# Substitutions in a minibinder against a stress responsive A/B barrel domain

The target is a stress responsive A/B barrel domain from Flavobacteriaceae.

Target sequence: MNKGFIYIFLIFCCSTACQKRTEFHHVLLYTWSEVTETHEKEAFLELFENLPSKIEGLENVSIAKVENSVDGHDVVVDMTFQSKTFLKNYQNHPNHQKIEHLADKIIRDYSYFQYALK

Starting minibinder: MRRVKVRGLSDFSPELRRVILERAAEALEAGETLDIYSRRNGEDYAYVLRPVRVTDDEVEEEFTLIPVEDLPPSH

Every structure here is computed, and every gain, loss or tie in binding is an estimate rather than a measurement.

## H75K

H75K is likely to be detrimental to binding, relative to the starting design. The binder's C-terminal histidine hydrogen-bonds to target Y30 and packs against Y30, I99, E100, A103 and Y110, while its backbone bonds to Y90. The lysine mutant cannot be placed reliably, which suggests that a flexible, charged chain is a poor replacement for a compact ring here.

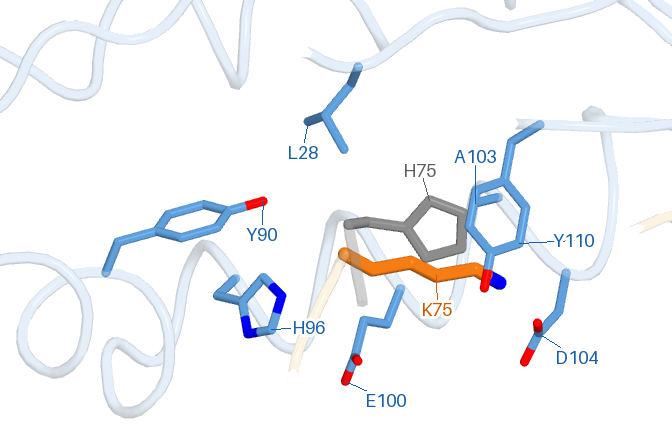
H75K near target Y90, E100, A103 and Y110, with the old side chain gray, the new one orange and target residues blue. Here and below, any dashes link polar atoms that lie close in one sampled model; the text counts only contacts that most of the models share.

## R18F, R23I, R39W and S74L

This mutant's affinity is estimated to be lower than that of the starting design, which remains the working design. Originally, R23 on the binder's helix rests on target Y115, R39 on its second strand pairs with Y110, and S74 in its tail touches Y112; R18 has no steady partner. All four become hydrophobic and no dependable complex emerges, so no single substitution can be blamed.

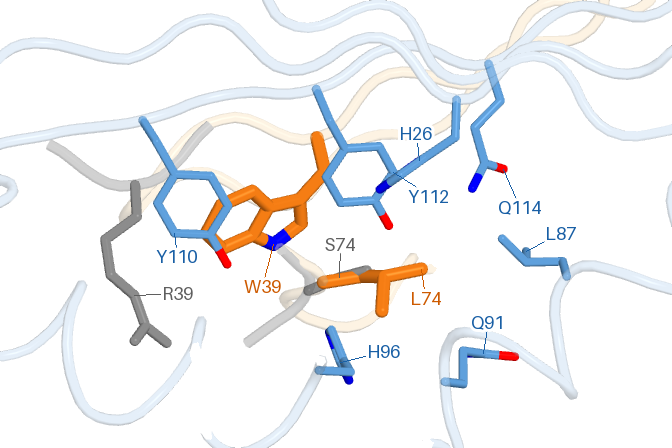
S74L and R39W, with target H96, Y110 and Y112.

## A30F

With A30F, the binder is predicted to hold the target much more firmly. Yet neither residue at this helical position makes steady contact with it. The binder shifts, its E32 gaining a salt bridge to target K118 and its Y37 packing on Y110, while S38 stops packing on S111. The benefit is presumably indirect, and A30F enters the working design.

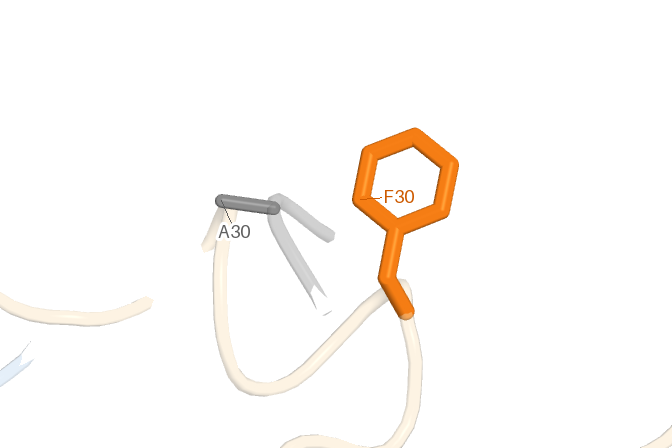
A30F, with the old binder laid onto the new pose and no target residue close enough to draw.

## S13L, L16V, I20A and A24S

One would expect this mutant to bind more weakly than the working design. Binder L16 lies across target L29, S111 and F113, whereas valine keeps only S111 and picks up H73. L13 now packs on target D71, and A20 and S24 retain their predecessors' partners, F113 and Y115. Thinner hydrophobic cover over the target's sheet is a plausible cause, though nothing isolates it.

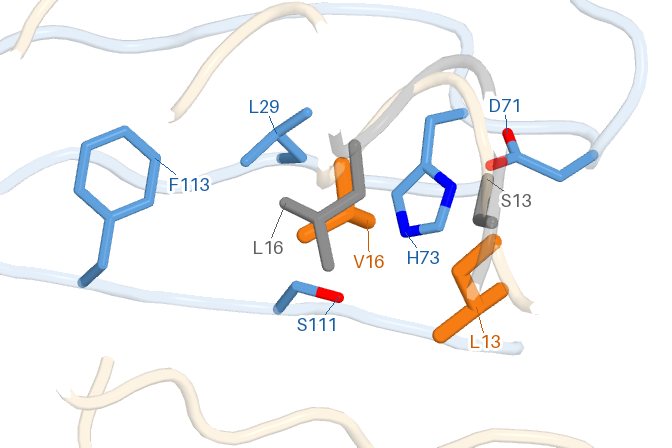
L16V and S13L, with target L29, D71, H73, S111 and F113.

## A24G

Judged against the working design, A24G confers diminished predicted binding. The alanine methyl packs on target Y115, which glycine hardly reaches, and glycine also tends to loosen a helix. New contacts elsewhere, including a backbone bond from binder D35 to target Q114, apparently do not compensate in this background.

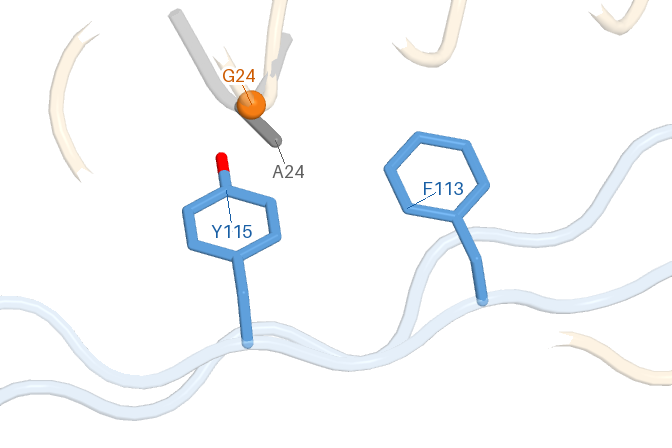
A24G beside target F113 and Y115.

## H75D

Once H75D is introduced, the modelled interaction weakens sharply. The histidine had bonded to target Y30 and packed on Y30, E100, A103 and Y110; with aspartate, there is no trustworthy placement. A carboxylate near target E100 may be repelled, but lysine also loses ground, so the missing ring is the likelier common cause.

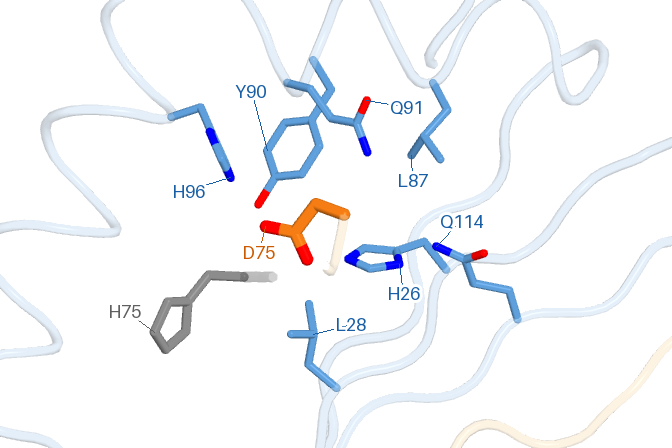
H75D laid onto the earlier design's pose, with target H26, Y90 and H96.

## S74V

S74V is likely to be detrimental to binding, relative to the working design. Valine packs on target Y112 as serine did, but the backbone bond to Y110 disappears, the binder moves, and its L71 leaves Y112. In this setting, the branched side chain may disturb how the tail lies.

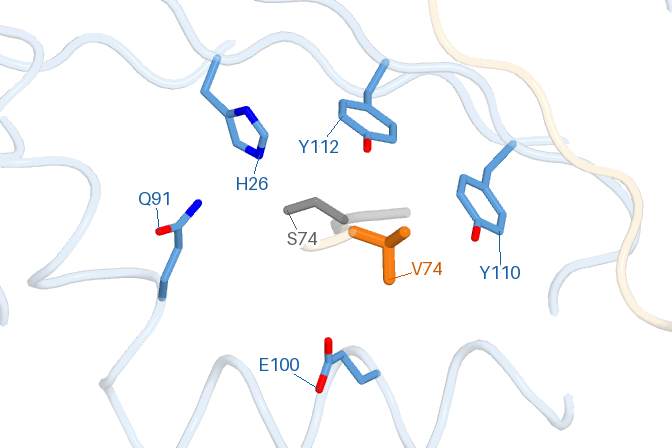
S74V, with target E100, Y110 and Y112.

## A27K, R40G, N41D and P72V

The affinity of this mutant is estimated to be far below that of the working design. Every replaced residue had a target partner: A27 packed on Y115 and R40 on D109, while N41 and P72 made backbone bonds to D109 and Y112. The mutant finds no convincing position. Removing a positive charge and adding a negative one beside target D109 could contribute, but the effects are inseparable.

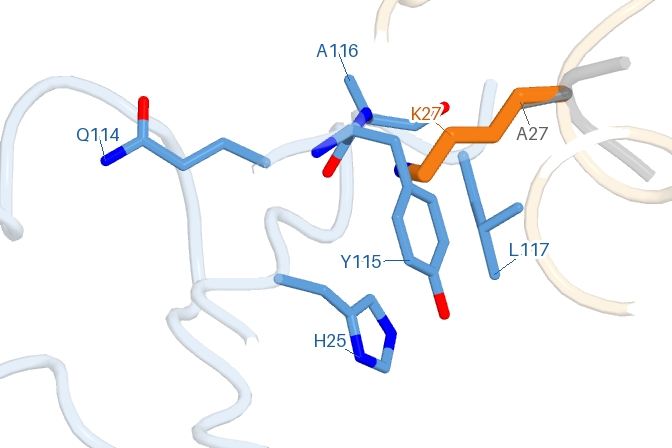
A27K laid onto the earlier design's pose, with target Q114, Y115 and L117.

## L34Y

With L34Y, the binder is predicted to hold the target less firmly. Leucine, on the binder's second strand, packs against target Y115. Tyrosine keeps that contact and adds Q114, and neighbouring D35 gains a backbone bond to Q114. These contacts do not explain the decline.

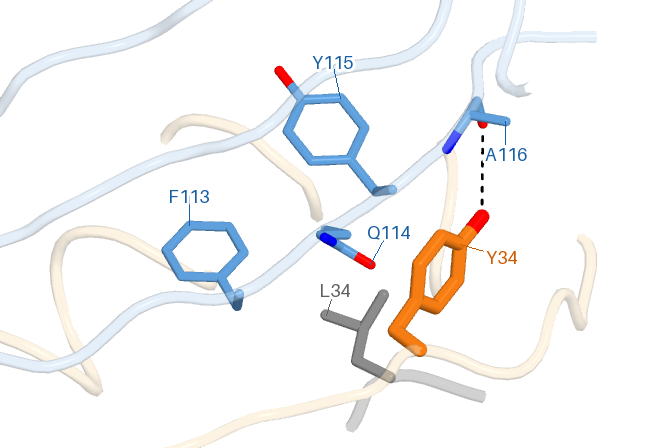
L34Y, with target F113, Q114 and Y115.

## E15D

One would expect the E15D mutant to bind more tightly than the working design. Glutamate at this position in the binder's helix offers only a backbone bond to target D71. Aspartate retains it, hydrogen-bonds to S69 and H73, and reaches the backbone of V70 and D71. The shorter side chain seems to suit this target loop, even though it remains near the like charge of D71. Nearby, binder P14 gains packing on target V70, and R18 bonds to the E67 backbone. E15D is carried forward.

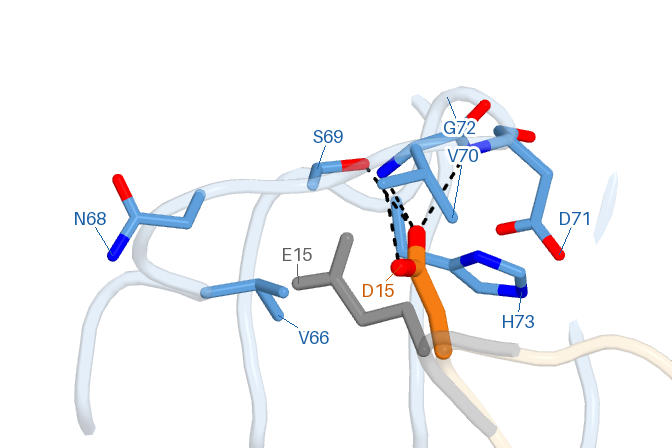
E15D, with target S69, V70, D71 and H73.

## D15A, I20A, R23L and A24S

Judged against the updated working design, these substitutions confer diminished predicted binding. A15 keeps a backbone bond to target D71 and touches H73, but loses the aspartate's side-chain bonds. L23 packs on target F113 and Y115, giving up the arginine's salt bridge to D78. As the binder shifts, A20 and S24 lose F113 and Y115, respectively. Any of these losses could matter.

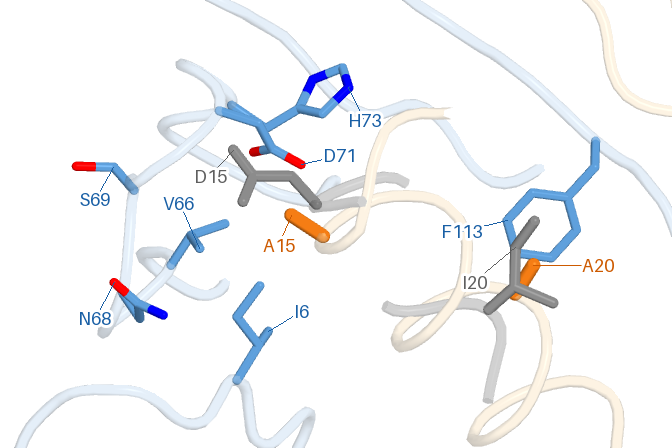
D15A and I20A, with target S69, D71, H73 and F113.

## L34I

Once L34I is introduced, the modelled interaction persists essentially unaltered. Isoleucine keeps target Y115 and adds F113, while binder I36 lets go of F113. This looks like an even exchange between similar aliphatic groups, and the working design keeps leucine.

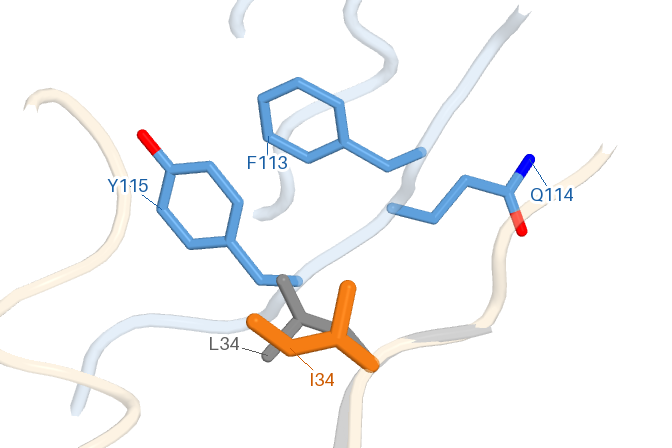
L34I, with target F113, Q114 and Y115.

## A24W

A24W is likely to be strongly detrimental to binding, relative to the working design. Alanine sits against target Y115, but tryptophan makes no steady target contact. Binder R23 also trades its packing on target V76 for Y115. The indole is probably too bulky for the space a methyl occupies.

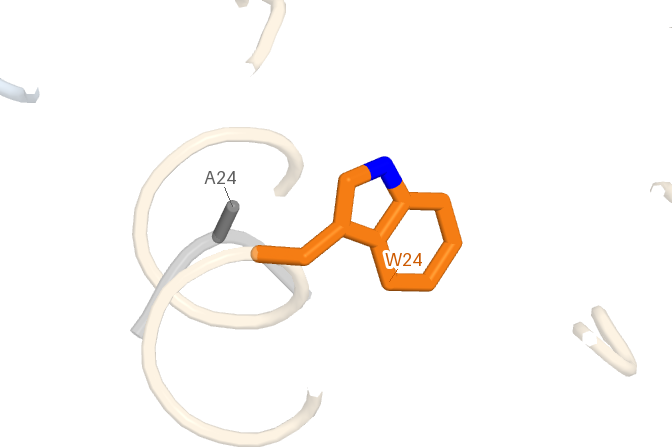
A24W, with the old binder laid onto the new pose and no target residue close enough to draw.

## A24G, S38V, Y45R and S74V

This mutant's affinity is estimated to be higher than that of the working design. G24 only grazes target Y115, V38 gives up the serine's hydrogen bond to S111, and position 45, on the binder's third strand, stays clear of the target. V74 packs on target H96, replacing hydrogen bonds to H96 and E100, and binder R23 gains packing on F113.

These contacts offer no clear explanation. A24G and S74V were each unfavorable alone, before E15D was present, so either their effects depend on context or the other substitutions outweigh them. All four are carried forward together.

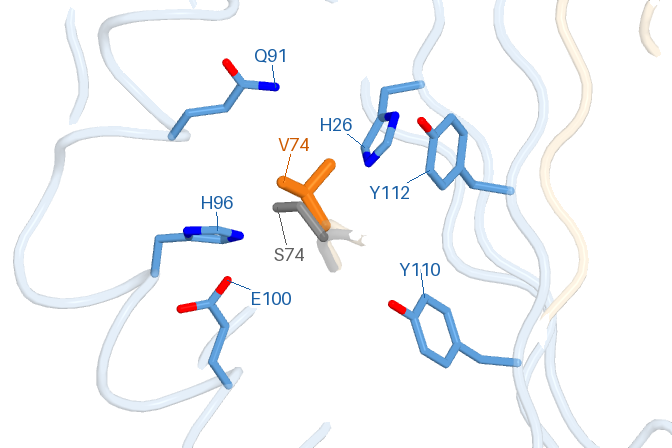
S74V, with target H96, E100, Y110 and Y112.

## Y37F

With Y37F, the binder is predicted to hold the target about as firmly as the working design does. Both rings pack on target Y110 and Y112, and the backbone pairing with Y112 survives. The hydroxyl appears dispensable, though tyrosine stays.

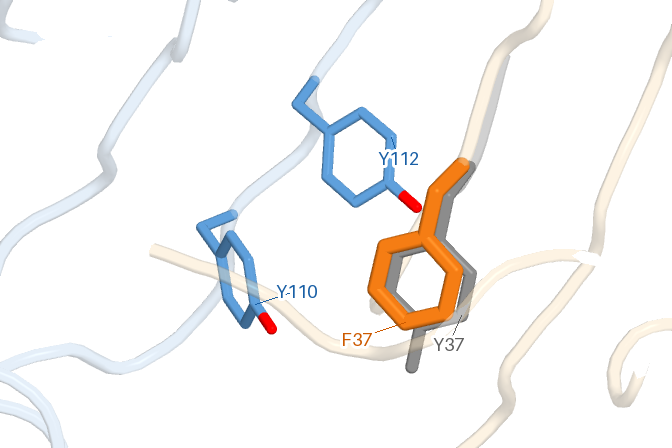
Y37F beside target Y110 and Y112.

## A27Q, F30K, N41L and P72V

One would expect this mutant to bind far more weakly than the working design. Q27 adds target L117 to the alanine's contact with Y115, and K30 loses the phenylalanine's faint touch on K118. L41 packs on target Y110 and V72 on L87 and Q91, but their predecessors' backbone bonds to D109 and Y112 vanish. The binder shifts, and its R23 and D35 lose backbone bonds to Y115 and Q114. Disrupted pairing along this target strand is a reasonable inference, without singling out any substitution.

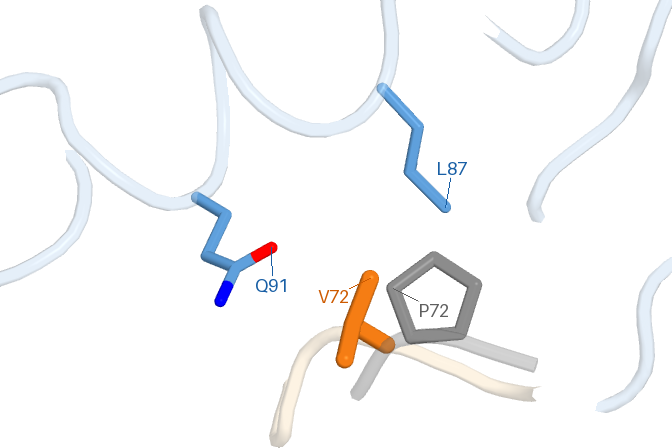
P72V, with the old binder laid onto the new pose, near target L87 and Q91.

## The final design and what the target favors

The best design carries E15D, A24G, A30F, S38V, Y45R and S74V. It has a confidently modelled interface and is predicted to bind far better than the start.

Final sequence: MRRVKVRGLSDFSPDLRRVILERGAEALEFGETLDIYVRRNGEDRAYVLRPVRVTDDEVEEEFTLIPVEDLPPVH

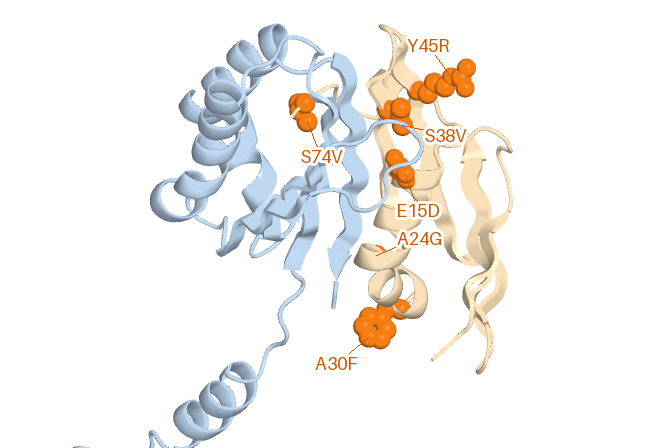
The final complex, with the target pale blue, the binder pale orange and side chains that differ from the start as orange spheres.

The predictions favor a binder that pairs its backbone with the target strand from D109 to Q114, here through D35, Y37, R39 and N41, with P72 and P73 adding bonds from the tail. An aromatic ring at binder position 37 suits target Y110 and Y112. Aliphatic side chains at 16, 19, 20, 34 and 36 cover the patch formed by target L29, F113 and Y115, with leucine or isoleucine serving equally at 34.

Around that core, the models favor a short aspartate at 15 for the target's S69–H73 loop and histidine at 75 against target Y30 and Y110. Binder R23 and E32 supply salt bridges to target D78 and K118, although neither is tested alone. Phenylalanine at 30 is favored despite scarcely touching the target.

The predictions argue against lysine or aspartate at 75, tyrosine at 34, bulk at 24, and combinations that sacrifice backbone pairing. Glycine at 24 and valine at 74 are supported only as part of the final combination.